# Tuning an antibody against an ArnR1-like winged helix protein

The starting design is an antibody Fv that sits across helices and loops of an ArnR1-like winged helix-turn-helix domain-containing protein from unclassified Candidatus Bathyarchaeota.

Target: MRPRRRSRLEILYLILKSCEKGASKTQITYDARINFRISMQYLNLLEERNLVQTQQVGDRSIYKLTEKGSLLLHHLEEAVKLLQADGIPLPGGASTEG

Starting design: VH: EVQLVQSGAEVKKPGESLKISCKGSGYTFTKYWIGWVRQMPGKGLEWMGIIFPDDGVTRYSPSFQGQVTISADKSITTAYLQWSSLKASDTAMYYCARADEEGDPSTLGLWGQGTLVTVSS VL: DIVMTQTPLSSPVTLGQPASISCRSSQSNILINFYGYLSWLQQRPGQPPRLLIYEGSNRASGVPDRFSGSGAGTDFTLKISRVEAEDVGVYYCMQTMKGPFTFGGGTKVEIK

The two are predicted to dock like this:
């Protein structure tokens, strides 16, 4: 049985959360539970879209949300609140269902 | 053979310092997270924190932040757990565990044998 | 922090009979498939923990197929279809959905 894949939206959400207070690539990889190749793919995309930016702190690069990135994270969190109000599950939310 | 071998049991007094070790072998040490887990006598497992040996990045449980130091020396493929001043409540078995996937900390599939630390007056 | 609540605390079982262990998460997020962040560990008496199940339902190398994991929402189950003497020990769920990672309190499986 093949391990269950995580959605792109899940990974994006976790990366944005990790960057909220600034994080290195290793910290982001930890926070999103992904490997370094995937981490770099998403971070490159997010930088291209001006959703995250880098800041050099000592010898490490720290990724932070831009204003646009913070707005995206806010909207994602508001969507989660609205969709989870009253405990109504969405299709495909449980890993034991197809 | 891929394994984690921990340092031997310790008997210490309150106020003493201690550094216990977890040596990884049979794999590329710098590519995998190493976590530390405490088990107090007769109690369950507690996640203490984790380190990525390549760059030294750590994450701690809030309960252990500031109470211990997790470090690694990649030149000798060894991770460490360290106290500057032991308390009797630090008496426990301590395990190191390695994540299964490069860079992904989610699954701890390789475990050390444990190091019993006894702190008593 | 996410609290993982295991029940029962102790599960005495007759050899050859099934055992079922429950684990419940204090939190969820509709964007996150929590089931994919759940592991089950076994700790036999006097031994270090051993990974049994990862990502909710995948058996680790060398784990017999009598062990299975399932779950929905915030509720997760480890089942042992036919308990054997070697299955005595304490079982822990562990979540890696959100740092800090946390374990359930453990369920002791013993032969009666």

Numbering is sequential along each chain. Heavy-chain W33, W47, I50, R59 and P105 gather around target Y30. The light chain's third loop meets target Y30 and R33, while its first lies against the helices bearing target E10 and V80.

All structures and binding effects are computed, not measured. Each step modifies the baseline, the best design so far.

## Step 1: Heavy-chain W33→F and G103→D

Problem: What happens to binding with these mutations?

Solution: Predicted binding gets far weaker. W33 packs against target T26 and Y30, and G103 grazes target T29, I34 and F36. The variant cannot be placed reliably, so contacts cannot show which mutation is responsible.

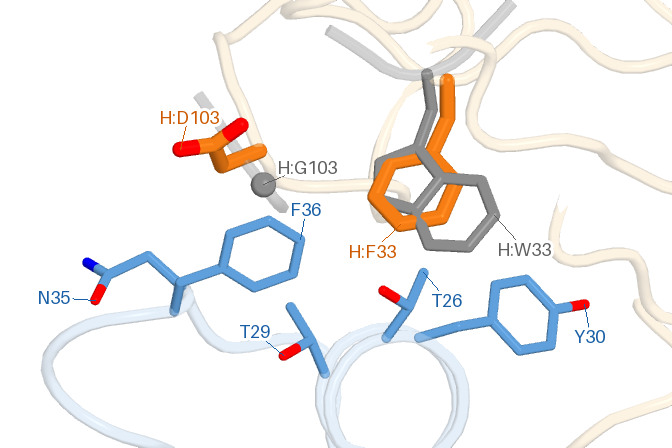
Heavy-chain G103→D and W33→F, with old side chains gray, new ones orange, and target T26, T29, Y30, N35 and F36 blue. The close-ups each come from a single predicted structure, whose polar contacts are dashed; the text follows the consensus of the predictions, so the two can differ.

## Step 2: Light-chain G36→Y and F101→E

Problem: Is this variant a tighter or looser binder than the baseline?

Solution: Tighter, by prediction, and both mutations carry forward. Where F101 only rests against target Y30 and R33, E101 hydrogen-bonds to the tyrosine and forms a salt bridge with the arginine. That pairing plausibly helps, though Y36, newly brushing target R4 and R5, may contribute.

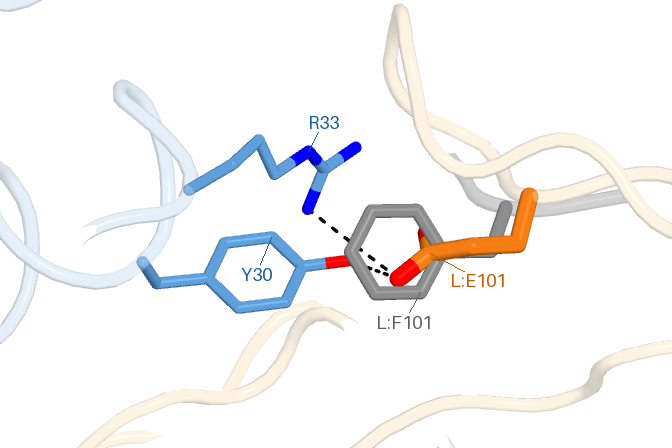
Light-chain F101→E beside target Y30 and R33.

## Step 3: Heavy-chain D104→S and light-chain N29→S

Problem: Do these serines undermine what the baseline does well?

Solution: No, they are predicted to build on it, and both stay. S104, like the aspartate, hardly reaches the target, and S29 gives up a hydrogen bond to target Y13. Light-chain E101 gains packing against target Y30, but other hydrogen bonds disappear, so the contacts do not readily explain the gain.

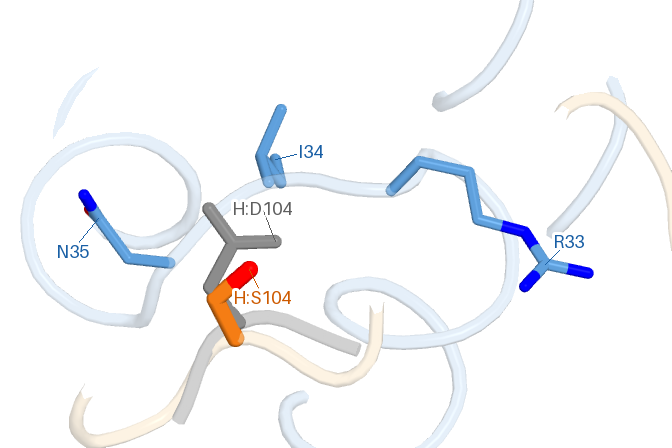
Heavy-chain D104→S near target R33, I34 and N35.

## Step 4: Heavy-chain W33→I and R59→A, light-chain Y36→Q

Problem: Your budget covers only variants that improve binding. Does this one qualify?

Solution: It doesn't; predicted binding drops sharply. I33 loses the packing against target T26 and Y30, A59 the salt bridge to target D31, and Q36 the contact with target R5. The pose shifts, perhaps because several large side chains shrink together.

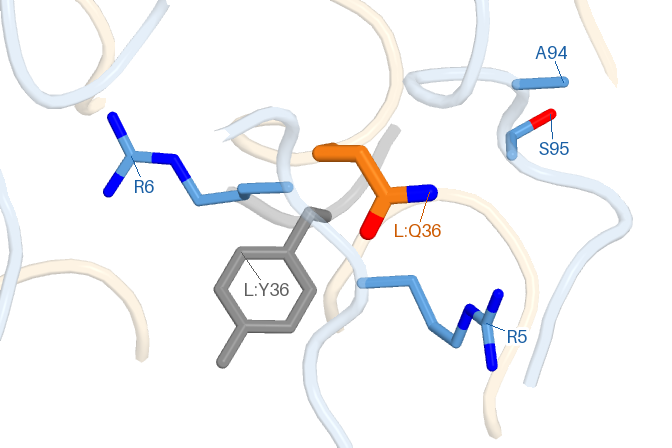
Light-chain Y36→Q with target R5, R6, A94 and S95.

## Step 5: Light-chain I30→L and E101→H

Problem: Does this pair disrupt association with the target?

Solution: Yes, modelled association weakens. I30 contacts target V80, L83 and L90, whereas leucine keeps only L83. H101 hydrogen-bonds to target R33 but lacks the salt bridge and the bond to target Y30. Either loss could matter.

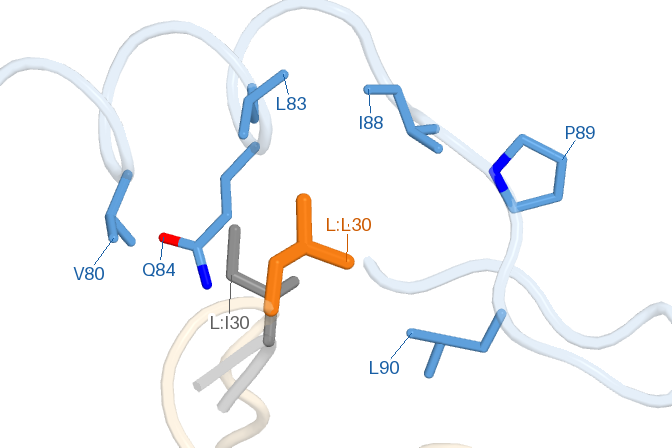
Light-chain I30→L among target V80, L83, Q84 and L90.

## Step 6: Heavy-chain E101→D and light-chain E101→Y

Problem: How do these mutations affect the thermodynamic favourability of binding?

Solution: It is predicted to go down. Heavy-chain D101 turns a faint contact with target N35 into a hydrogen bond. Light-chain Y101 still lies against target Y30 but forfeits that hydrogen bond and the salt bridge to target R33, losses that probably outweigh the gain.

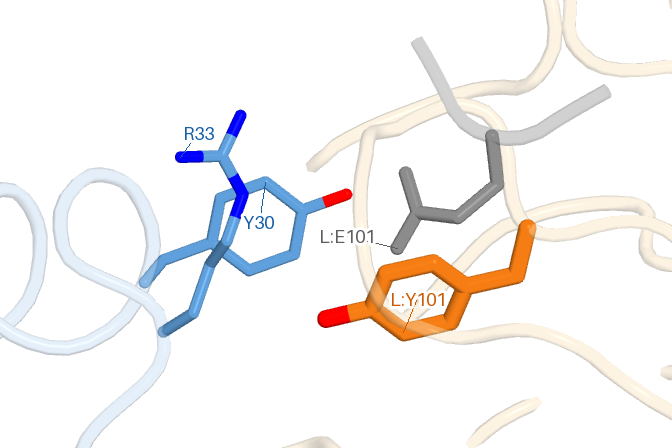
Light-chain E101→Y beside target Y30 and R33.

## Step 7: Heavy-chain V57→I and light-chain Y35→K

Problem: What happens to binding if we choose this pair?

Solution: Predicted binding gets weaker. I57 keeps valine's contacts with target T26 and Q27 and adds target R60. Light-chain position 35 has no stable contact either way. The contacts leave the decline unexplained, though lysine may be unwelcome near an arginine-rich target.

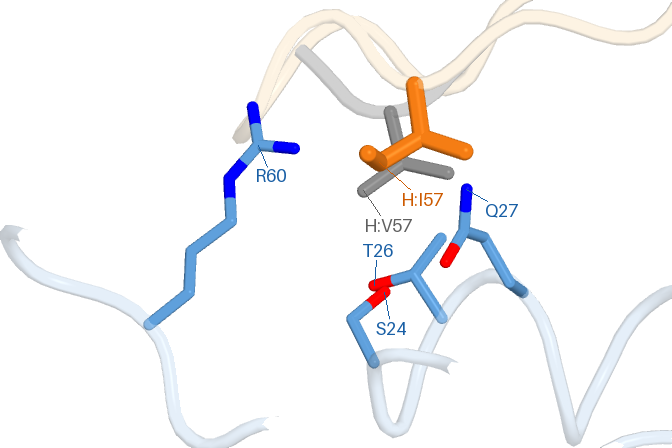
Heavy-chain V57→I with target S24, T26, Q27 and R60.

## Step 8: Light-chain I32→Y and E101→D

Problem: Relative to the baseline, is this variant tighter or looser?

Solution: Neither; predicted affinity roughly matches, and the baseline stands. Y32 retains packing against target E10 and L14, adding a backbone hydrogen bond to E10. D101 preserves the hydrogen bond to target Y30 and salt bridge to target R33, suggesting that either acid can serve.

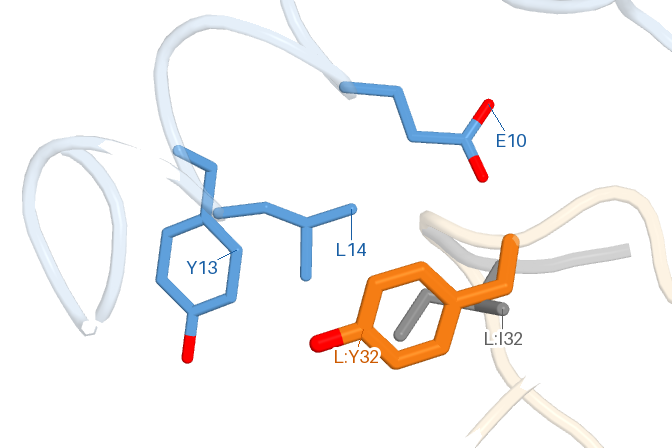
Light-chain I32→Y beside target E10, Y13 and L14.

## Step 9: Heavy-chain W33→Y and I50→W, light-chain N33→E

Problem: Does this trio undermine the baseline's strengths?

Solution: Yes, severely, according to the prediction. In the baseline, W33 and I50 both press against target Y30, and N33 hydrogen-bonds to the backbone of target R4. No trustworthy pose emerges for the variant, so a reshaped pocket around Y30 is only a possible cause.

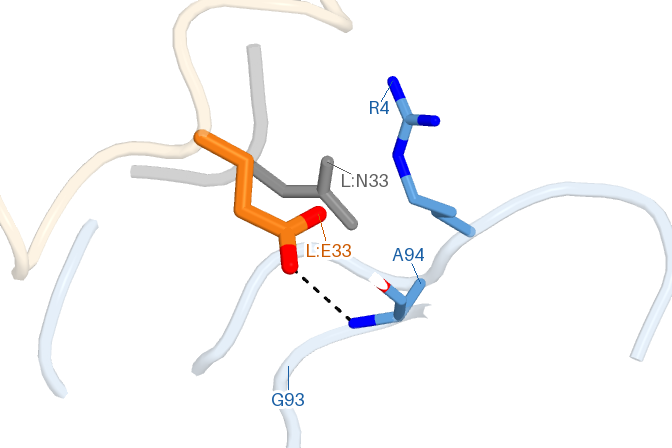
Light-chain N33→E with target R4, G93 and A94.

## Step 10: Heavy-chain W33→Q and V57→I

Problem: If you can afford only improvements, does this variant qualify?

Solution: It doesn't; computed binding falls steeply. Q33 loses target T26 and only skims target Y30, which also loses contact with heavy-chain W47. I57 keeps valine's partners. The missing tryptophan ring is the likelier cause, although I57 also accompanies the decline in step 7.

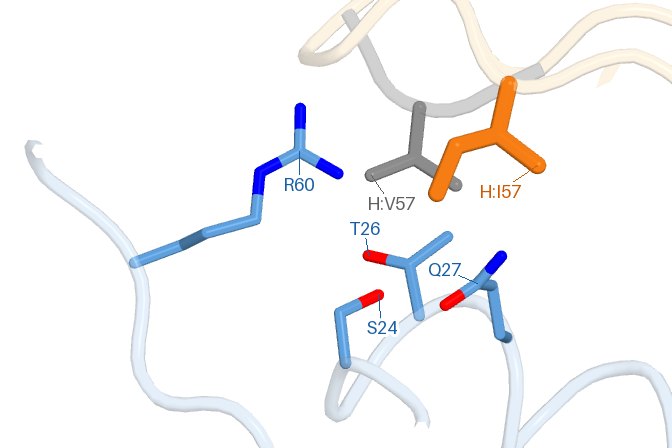
Heavy-chain V57→I near target S24, T26, Q27 and R60.

## Step 11: Light-chain I30→M, M97→D and E101→H

Problem: Do these mutations disrupt the binder's association with the target?

Solution: Yes, association is predicted to suffer. Of isoleucine's hydrophobic partners, M30 keeps only target V80. Position 97, formerly grazing target R33, now puts a negative charge near target E10, and H101 loses the salt bridge to R33. Each could plausibly hurt.

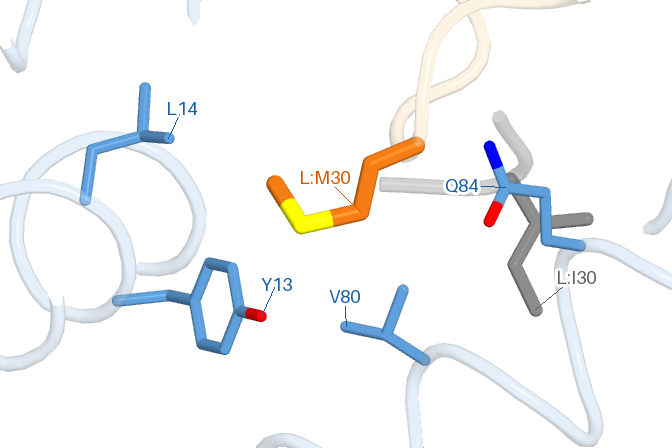
Light-chain I30→M with target Y13, L14, V80 and Q84, the old binder overlaid on the new pose.

## Step 12: Heavy-chain K31→D and G103→S, light-chain Y35→D

Problem: How does the thermodynamic favourability of binding respond?

Solution: It goes up in the prediction, and all three mutations join the baseline. Where glycine only brushes the target, S103 packs against target F36 and hydrogen-bonds to its backbone. Heavy-chain E101 also gains a hydrogen bond to target N35. The other mutated positions make no stable contact before or after, but their added negative charge may suit this basic target.

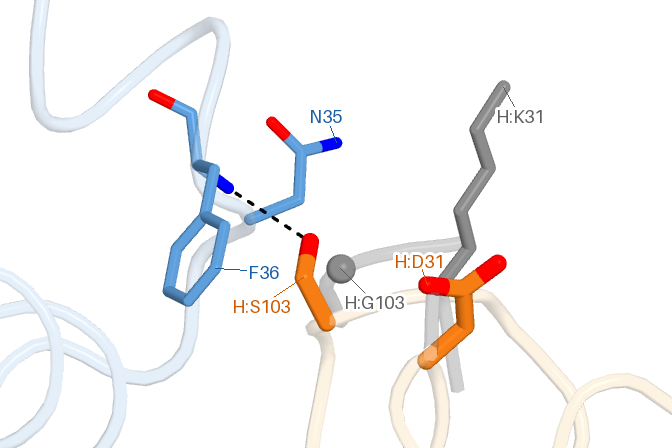
Heavy-chain G103→S and K31→D, shown with target N35 and F36.

## Step 13: Heavy-chain S103→Y and light-chain T96→Q

Problem: What happens to binding with these larger side chains?

Solution: It is predicted to weaken. Y103 still contacts target F36, bonding backbone to backbone, and Q96 turns a glancing contact with target R33 into a backbone hydrogen bond. However, the pose shifts and heavy-chain E101 loses its bond to target N35, possibly to accommodate the bulk.

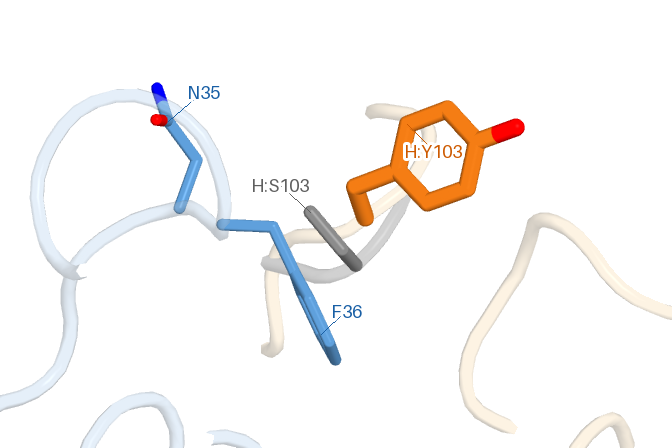
Heavy-chain S103→Y beside target N35 and F36.

## Step 14: Heavy-chain R59→Q and light-chain K98→L

Problem: Does this variant bind more tightly or more loosely than the baseline?

Solution: Neither; expected affinity is about the same, so neither mutation is kept. Q59 still packs against target Q27 and Y30, and its hydrogen bond to Q27 may offset the lost salt bridge to target D31. L98, like lysine, makes only marginal contact.

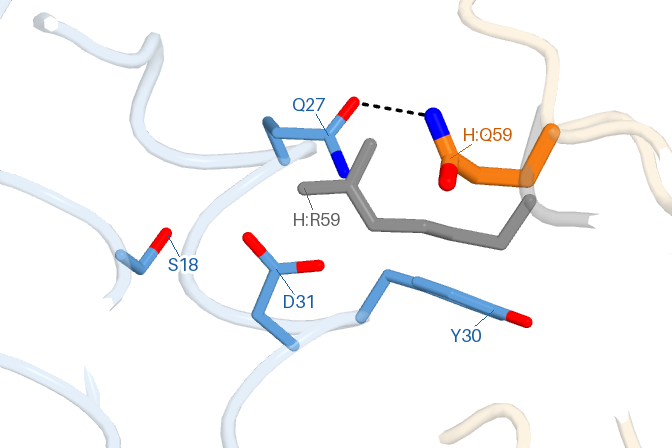
Heavy-chain R59→Q with target S18, Q27, Y30 and D31.

## Step 15: Heavy-chain S103→D and light-chain K98→S

Problem: Does this pair undermine what the baseline achieves?

Solution: Yes, predicted binding declines. D103 stays against target F36 but loses the hydrogen bond to its backbone, perhaps because aspartate lacks serine's hydroxyl donor. The pose shifts and heavy-chain E101 loses its bond to target N35, although the previously marginal light-chain position 98 now bonds to the backbone of target G92.

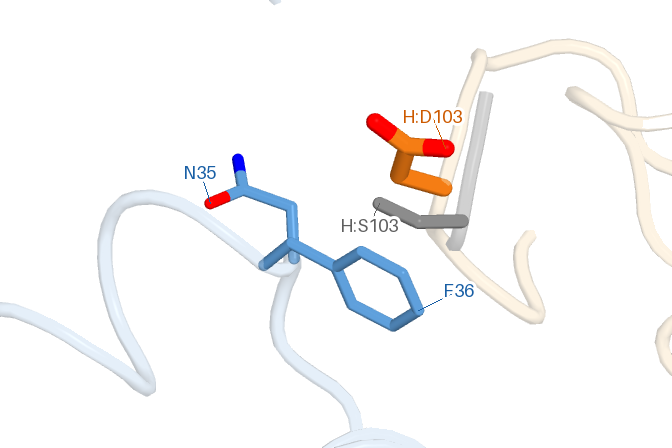
Heavy-chain S103→D beside target N35 and F36.

## The resulting design

The best design comes from step 12. It carries heavy-chain K31→D, G103→S and D104→S, with light-chain N29→S, Y35→D, G36→Y and F101→E. It is predicted to bind far better than the start, with moderate confidence in the modelled interface.

Final design: VH: EVQLVQSGAEVKKPGESLKISCKGSGYTFTDYWIGWVRQMPGKGLEWMGIIFPDDGVTRYSPSFQGQVTISADKSITTAYLQWSSLKASDTAMYYCARADEESSPSTLGLWGQGTLVTVSS VL: DIVMTQTPLSSPVTLGQPASISCRSSQSSILINFDYYLSWLQQRPGQPPRLLIYEGSNRASGVPDRFSGSGAGTDFTLKISRVEAEDVGVYYCMQTMKGPETFGGGTKVEIK

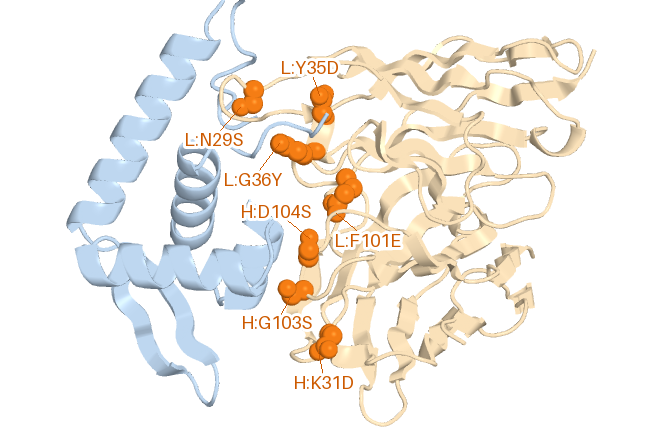
The final complex, with the target pale blue, the binder pale orange and side chains that differ from the start as orange spheres.

## What this target wants

The predictions favor a largely hydrophobic enclosure for target Y30, built from heavy-chain W33, W47, I50 and P105, with arginine or glutamine at heavy-chain 59. They favor an acid at light-chain 101 to link target Y30 and R33, and a small hydrogen-bonding serine at heavy-chain 103 beside target F36. In the best design, light-chain Y36 and Y37 lie along the target's N-terminal arginines, while hydrophobic light-chain I30 and L31 cover target L9, V80 and L83.

Above all, the predictions discourage replacing heavy-chain W33, since every variant lacking it fares far worse. They also argue against histidine or tyrosine at light-chain 101, bulk or charge at heavy-chain 103, and an acid facing target E10. Because every step combines mutations, these single-position preferences remain inferences.